A nanobody against a transposase from Bacilli

The target was a transposase from Bacilli, possibly just one domain of it: MLNRNFEAKKPNQKWFTDISYLNYGKGQKAYISAIIDRYDLSIVAYKVSKRNDLKLVMDTLRLALQNNDVSNTVIHSDRGFQYTSKHYKKYLDTNNVKISMS

The starting binder was this nanobody, numbered sequentially along the chain: QVQLVESGGGLVQPGGSLRLSCAASRSLSSFILMGWYRQAPGKERESVASHLVGGRTFYADSVKGRFTISRDNAKNTVYLQMNSLKPEDTAVYYCTTTEFGTTPKSWGQGTQVTVSS

Co-folded model of the target and the binder:
């Protein structure tokens, strides 16, 4: 899906979400959950945590949805364990946000 | 206030290459996202590529496979390598950054890229 028709024609149509990390000295890591809008490749929402868990992803989603109109939004991720969880799917289904994975 | 200075634009033949640079006045680790936008005459500004602080990159479909965004943390510089250039890539290219927190996106002054025979 993402590889063939991911272009967005206006804001909040297609979002990417991913977790990355940043080493910030002395062997310490921070995990960054970010949601990017495909339309302008800008940050919709992000959260930083010392733990790479479902809470990090869900907090990022909640922030994104509370600040944006998602009535026509598809969110795309890889198949990481946070994104395949039932809680993630249920929350997005409840808010009528479609899910895409690759 | 973050300052961004683009360079590396110019005139190039179709099929040619250019490398754009964006020197930032702060450490690149201060930015959650860095990116390149472009605006052709008479058209709306459009996104080209973005680089998340953790290393993940994103590209517009029109440039995927031809353009590569990268960074050099030691030089506080973000690059856009543009290969296989086409006339439709002609535009002013702008560097952008978004800092951690709620600060607005910062923009450079732009650099002209012209792809013409």
């Amino acid at each position: 899906m993402l590889n063939r028709n991911f272009e967005a024609k206006k804001p909040n149509q297609k979002w990417f979400t991913d977790i990355s990390y940043l080493n910030y000295g002395k062997g310490q890591k921070a995990y960054i959950s970010a949601i990017i809008d495909r339309y302008d490749l800008s940050i919709v929402a992000y959260k930083v945590s010392k733990r790479n868990d479902l809470k990090l992803v869900m907090d990022t989603l909640r922030l994104a949805l509370q600040n944006n109109d998602v009535s026509n939004t598809v969110i795309h991720s890889d198949r990481g364990f946070q994104y395949t969880s039932k809680h993630y799917k249920k929350y997005l289904d409840t808010n009528n946000v479609k899910i895409s994975m690759s | 206030q973050v300052q961004l200075v683009e360079s590396g634009g110019g005139l190039v033949q179709p099929g040619g290459s250019l490398r754009l640079s964006c020197a930032a006045s702060r450490s690149l680790s201060s930015f959650i996202l860095m990116g390149w936008y472009r605006q052709a005459p008479g058209k709306e500004r459009e996104s080209v590529a973005s680089h998340l602080v953790g290393g993940r990159t994103f590209y517009a479909d029109s440039v995927k496979g031809r353009f590569t965004i990268s960074r050099d943390n030691a030089k506080n510089t973000v690059y856009l390598q543009m290969n296989s250039l086409k006339p439709e890539d002609t535009a002013v290219y702008y560097c952008t950054t978004t800092e951690f927190g709620t600060t607005p996106k910062s923009w450079g002054q732009g650099t002209q890229v012209t792809v013409s025979s």

All the structures and binding effects described here were computed rather than measured, so however plausible they seem, they remain predictions.

1. The mutant L33F/G54H/F100D was predicted to destabilize the complex severely. In the starting nanobody, L33 in CDR1 lay against target S42 and I43, G54 in CDR2 grazed target S20 and Y21, and F100 in CDR3 rested on target Y46 and V48. The mutant could not be placed reliably on the target. A charged aspartate is a poor match for a nonpolar patch, and the new rings may have crowded their sites, but no single replacement could be blamed. The starting sequence remained the working design, the best so far and the basis for the next mutant.

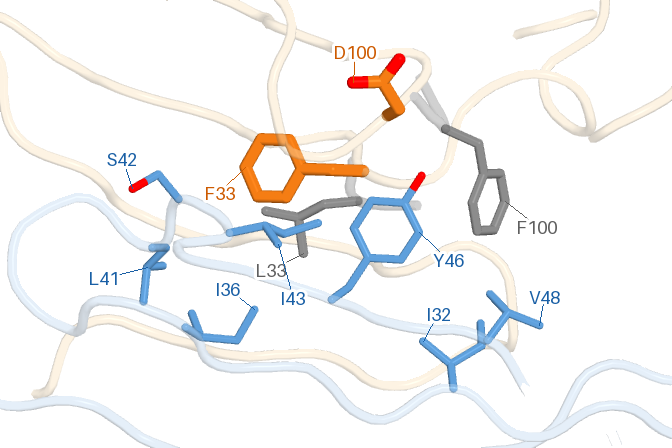
L33F and F100D near target S42, I43, Y46 and V48, with old side chains in gray, new ones in orange and target residues in blue. In every panel, a dashed line is a polar contact in that particular model; the text follows the consensus of the predictions, so the two can differ.

2. F58Y gave a poorer predicted binder. The CDR2 phenylalanine had sat on a hydrophobic patch formed by target F16, I36 and L41. With tyrosine, the nanobody adopted another pose, and the ring met target L22, Y24 and A30 instead. Perhaps the added hydroxyl was hard to accommodate on the original patch, given the rest of this sequence. F58 was retained.

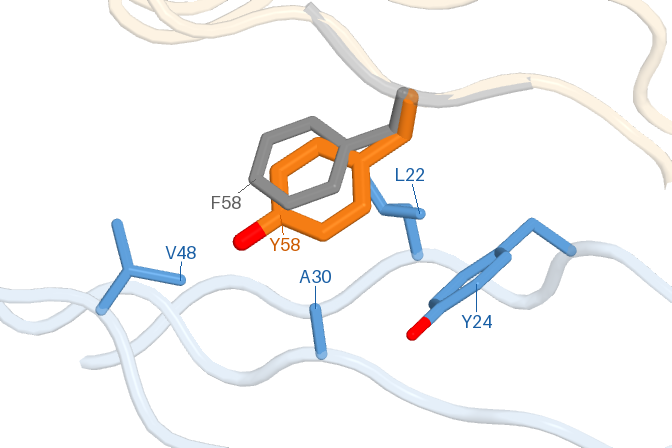
F58Y near target L22, Y24 and A30, with the old binder laid onto the new pose.

3. With S29L/F100L, computed binding stayed about level. Position 29 in CDR1 had no lasting contact with the target as either serine or leucine. At position 100, leucine still touched target Y46 but no longer V48. This suggested that a smaller hydrophobic side chain could do much of the ring's job here, although the leucine was not tested alone. Neither replacement was carried forward.

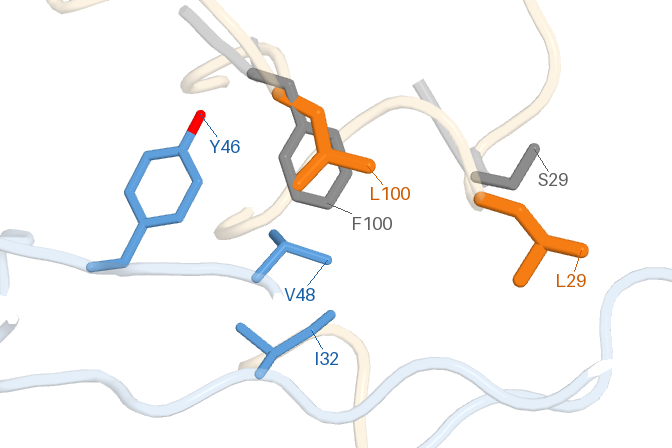
S29L and F100L, shown with target I32, Y46 and V48.

4. L52R/Y59T/F100M was predicted to destabilize the complex. In the working design, CDR2 residue L52 covered target A34, the backbone of Y59 hydrogen-bonded to target R38, and F100 lay on target Y46 and V48. No dependable pose emerged for the mutant. Arginine would bring a long, charged side chain to a small nonpolar spot, which made it a reasonable suspect, but its effect could not be separated from the other two. All three were dropped.

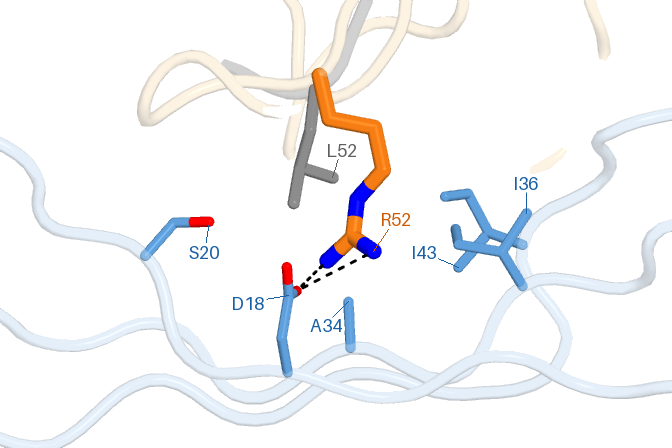
L52R among target D18, S20, A34, I36 and I43.

5. Computed binding fell sharply with R56P. The CDR2 arginine had formed a salt bridge with target D18, and without it the nanobody had no well-defined position on the target. Proline removes the positive charge, lacks a backbone NH and restricts the shapes a loop can take. The cost could therefore have come from the lost charge pair, a distorted CDR2 or both. The arginine stayed.

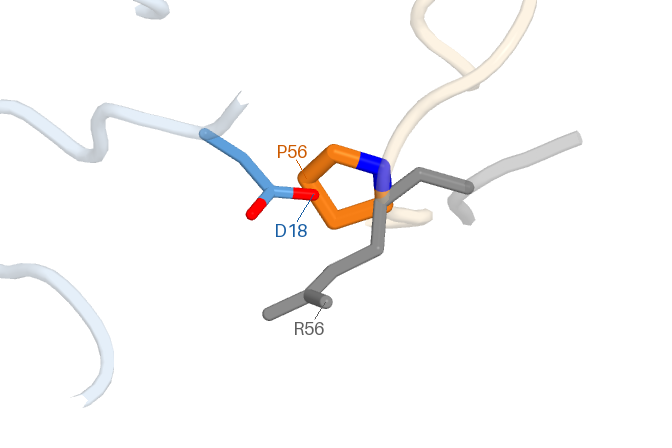
R56P beside target D18, with the mutant laid onto the earlier design's pose.

6. F58Y/T103G was a poorer predicted binder than the working design. The pose shifted again, taking the ring at position 58 from target F16, I36 and L41 over to target L22 and Y24. Position 103 in CDR3 made no steady contact before or after. The result resembled that of F58Y alone, so glycine did not appear to rescue the tyrosine in this background, and the pair was set aside.

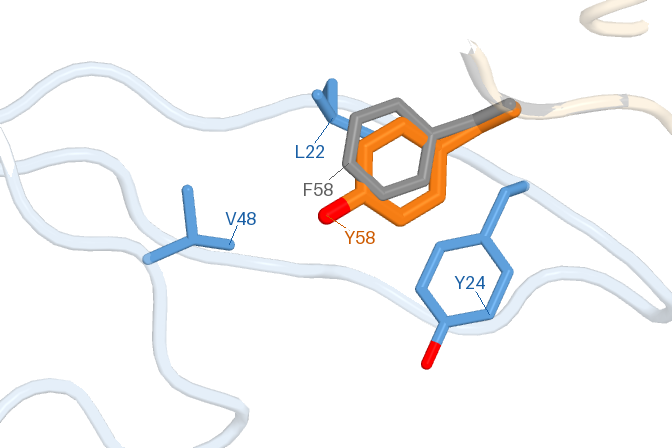
F58Y near target L22 and Y24, with the old binder laid onto the new pose.

7. S50V lowered computed binding. This CDR2 serine had made a hydrogen bond to the backbone of target L41, whereas the valine mutant yielded no trustworthy arrangement of the two proteins. Valine has no hydroxyl to offer a backbone partner, and its branched side chain needs more room. The site seemed to call for something small and polar, and serine was kept.

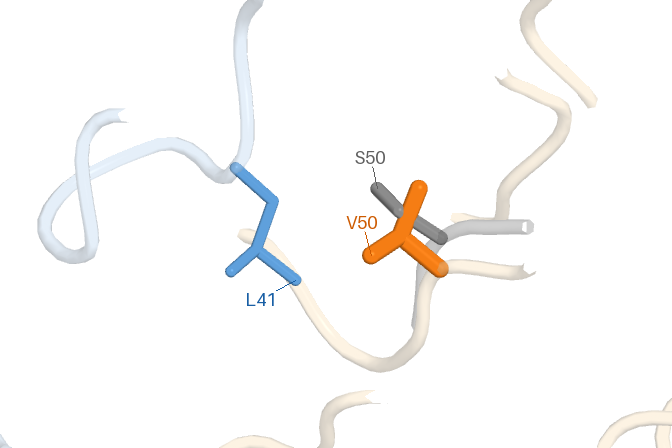
S50V next to target L41.

8. The combination F58Y/F100L was predicted to destabilize the complex greatly. It altered two hydrophobic contacts at once, that of F58 with target F16, I36 and L41 and that of F100 with target Y46 and V48, and the mutant's placement was left uncertain. Leucine at position 100 had been tolerated alongside S29L, but it may have offered too little support once position 58 was also disturbed. The working design was unchanged.

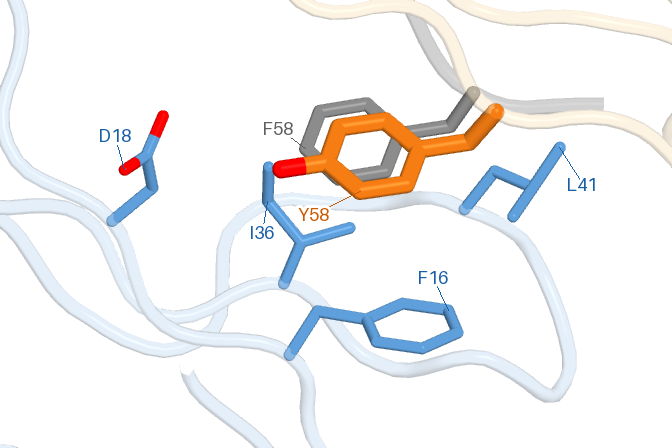
F58Y with target F16, D18, I36 and L41.

9. G54Q was neither a better nor a poorer predicted binder. Where glycine had only brushed target S20 and Y21, glutamine leaned on Y21 and made a backbone hydrogen bond to S20. Its CDR2 neighbors also engaged target S20, L52 by packing and V53 and G55 through their backbones. Elsewhere, binder Y59 lost its hydrogen bond to target R38, and binder D61 moved away from the like-charged target E7. Gains and losses may have cancelled, a reminder that new contacts need not improve a design. The glutamine was not adopted.

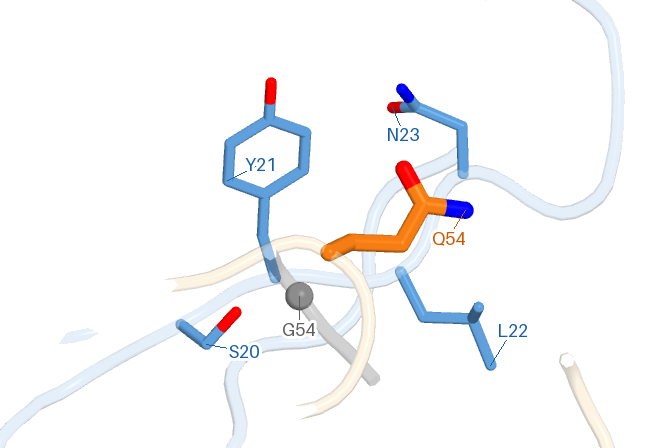
G54Q beside target S20, Y21, L22 and N23.

10. On its own, T103G sent computed binding down. The threonine had no persistent contact with the target, yet the glycine mutant could not be positioned with any certainty. The contacts did not explain this, though glycine might have loosened CDR3, the loop that presents F100 and G101 to target Y46. T103 stayed in the working design.

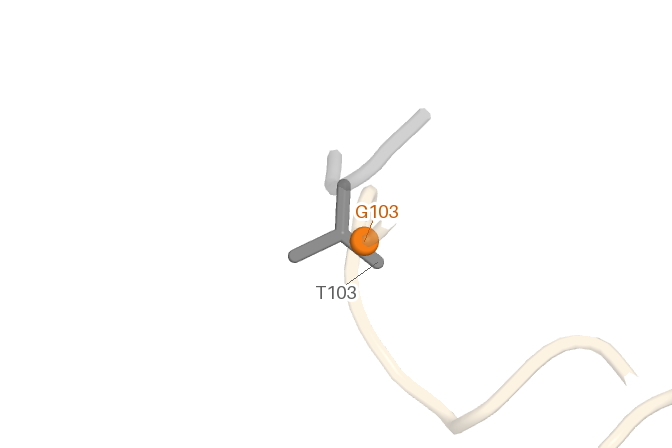
T103G, with no target residue close enough to be drawn.

11. I32V/V53I was predicted to stabilize the complex. In CDR1, binder I32 had touched target I43 and Y46, and the shorter valine touched only Y46 in this model. In CDR2, the longer isoleucine kept the contact that valine had made with target L22. Binder D61 also no longer sat close to target E7, which may have eased a repulsion. Both replacements preserved branched, hydrophobic side chains on hydrophobic partners and plausibly refined the fit, but neither could be credited individually. This mutant became the working design.

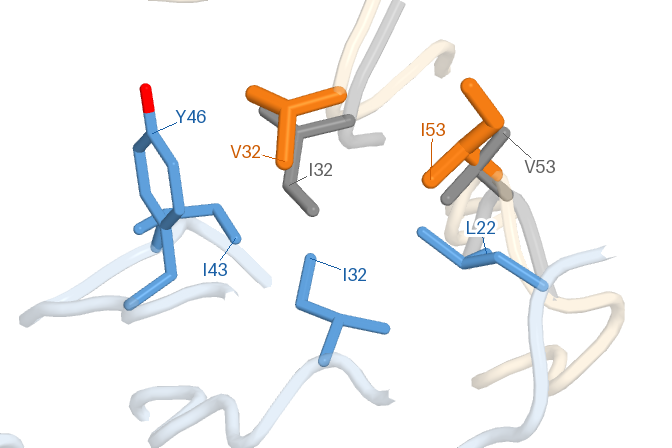
I32V and V53I with target L22, I32, I43 and Y46.

12. Computed binding went up with T57S. Neither threonine nor serine at this CDR2 position had a steady contact with the target. The differences appeared nearby, where binder L52 now packed against target S20 and the backbone of binder I53 hydrogen-bonded to it. Removing a methyl group may have let the loop settle closer to that target strand. The serine joined V32 and I53 in the working design.

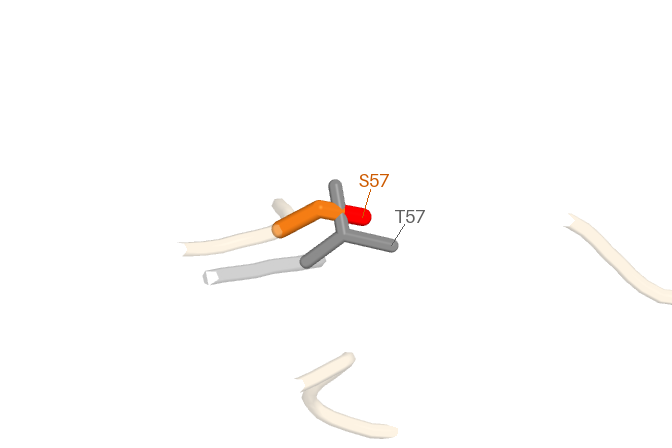
T57S, with no target residue near enough to be shown.

13. F58Y/T103G/P104V gave a better predicted binder. This time the tyrosine stayed on target F16 and I36, giving up only the phenylalanine's contact with L41. Binder R56 regained its salt bridge to target D18, which had lapsed in the working design, and also paired with target D78, while binder F100 lost touch with target V48. CDR3 positions 103 and 104 had no stable contact before or after.

F58Y and T103G had been unfavorable earlier, both separately and together. Replacing the rigid proline, or the changes already made at positions 32, 53 and 57, may have altered how they were accommodated, but the contacts could not tell these possibilities apart. All three replacements were carried forward.

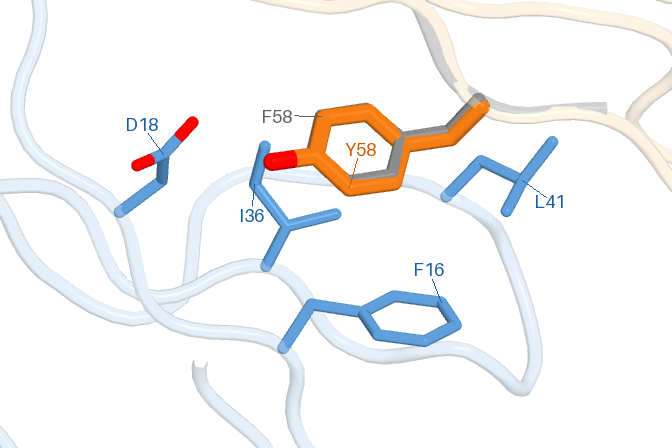
F58Y among target F16, D18, I36 and L41.

14. S57T/Y58F, which restored two starting residues, was predicted to destabilize the complex. Phenylalanine touched target F16 and I36 just as tyrosine had, and position 57 still had no steady partner. However, binder L52 and I53 lost their contacts with target S20, and binder R56 stopped packing against target D18. The S20 contacts were those that had appeared with T57S, which supported an indirect role for the serine, although the tyrosine's hydroxyl could also have mattered. The working design kept S57 and Y58.

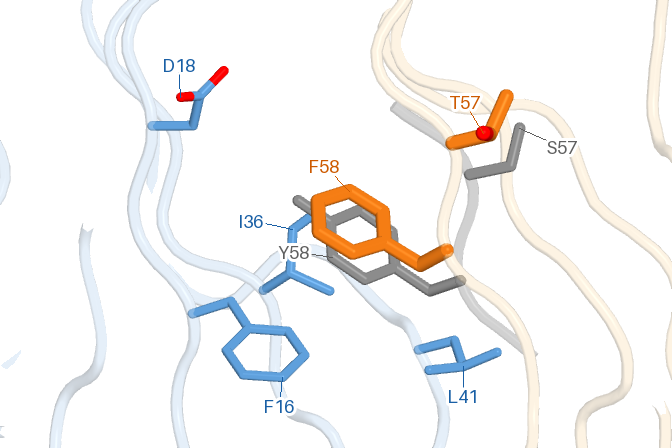
S57T and Y58F, shown with target F16, D18, I36 and L41.

15. V32I/S50L/K105G was a much poorer predicted binder. In the model of the working design, V32 touched both target I43 and Y46, S50 nestled against target L41 and hydrogen-bonded to its backbone, and K105 in CDR3 just reached target S42. The mutant had no credible pose. As with S50V, a hydroxyl had given way to a larger nonpolar group, making position 50 the likeliest source of trouble, though the other replacements could have contributed. None was kept.

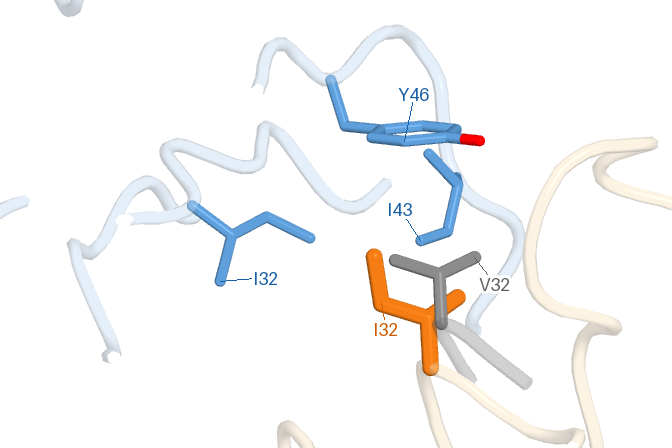
V32I near target I32, I43 and Y46.

16. Y58I made computed binding drop steeply. Isoleucine still touched target F16 and I36 and added L41. Binder R56 also came to rest on target F16, and the backbone of binder Y59 hydrogen-bonded to target R38. These contacts did not account for the drop. A flat aromatic ring may simply have covered the patch better than a branched aliphatic side chain could, and tyrosine was retained.

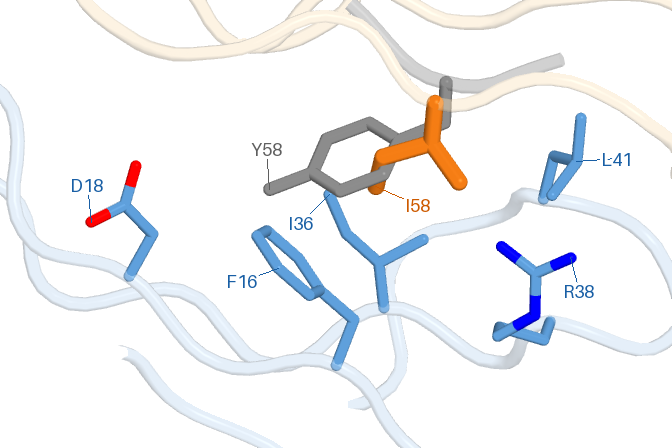
Y58I with target F16, D18, I36, R38 and L41.

The best design overall was the one from mutant 13. It carried I32V/V53I/T57S/F58Y/T103G/P104V and was a far better predicted binder than the starting nanobody, with a confidently modelled interface.

Its sequence was: QVQLVESGGGLVQPGGSLRLSCAASRSLSSFVLMGWYRQAPGKERESVASHLIGGRSYYADSVKGRFTISRDNAKNTVYLQMNSLKPEDTAVYYCTTTEFGTGVKSWGQGTQVTVSS

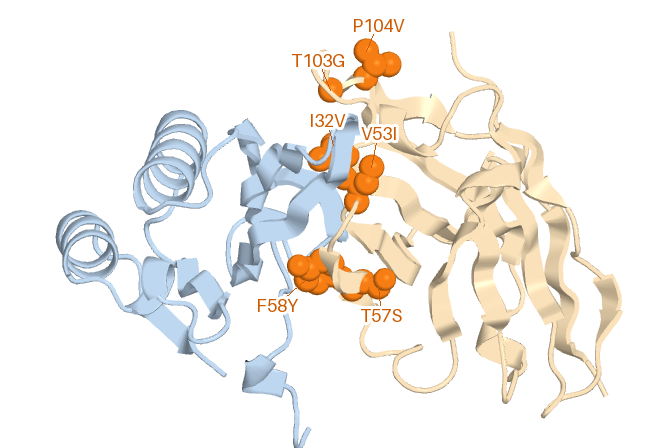
The whole final complex, with the target in pale blue, the binder in pale orange and the side chains that differ from the start as orange spheres.

Taken together, the predictions favored a binder that covered the target's strands with closely fitted hydrophobic side chains. Binder V32 and L33 lay on target I43, with V32 also reaching Y46 and L33 reaching S42. Binder L52 covered target S20 and A34, I53 met target L22, and F100 rested on target L22, I32 and Y46. Over target F16 and I36, binder position 58 did best with an aromatic ring, and tyrosine was favored only in the company of other replacements.

The favored polar contacts were an arginine at binder position 56 facing target D18 and D78, a small hydroxyl at position 50 for the backbone of target L41, and backbone hydrogen bonds from binder I53 to target S20 and from G101 to target Y46. In the framework, S47 bonded to the backbone of target D40 and D61 paired with target R38, although like charges remained close, binder D61 to target E7 and binder K64 to target R38. Serine was preferred at position 57, apparently for its influence on CDR2.

The predictions argued against proline at binder position 56, larger nonpolar residues at 50, isoleucine at 58 and glycine at 103 as a lone change to the starting sequence. Less firmly, since these came only with other replacements, they discouraged a charge at 52 or 100, where the target offered a largely nonpolar surface.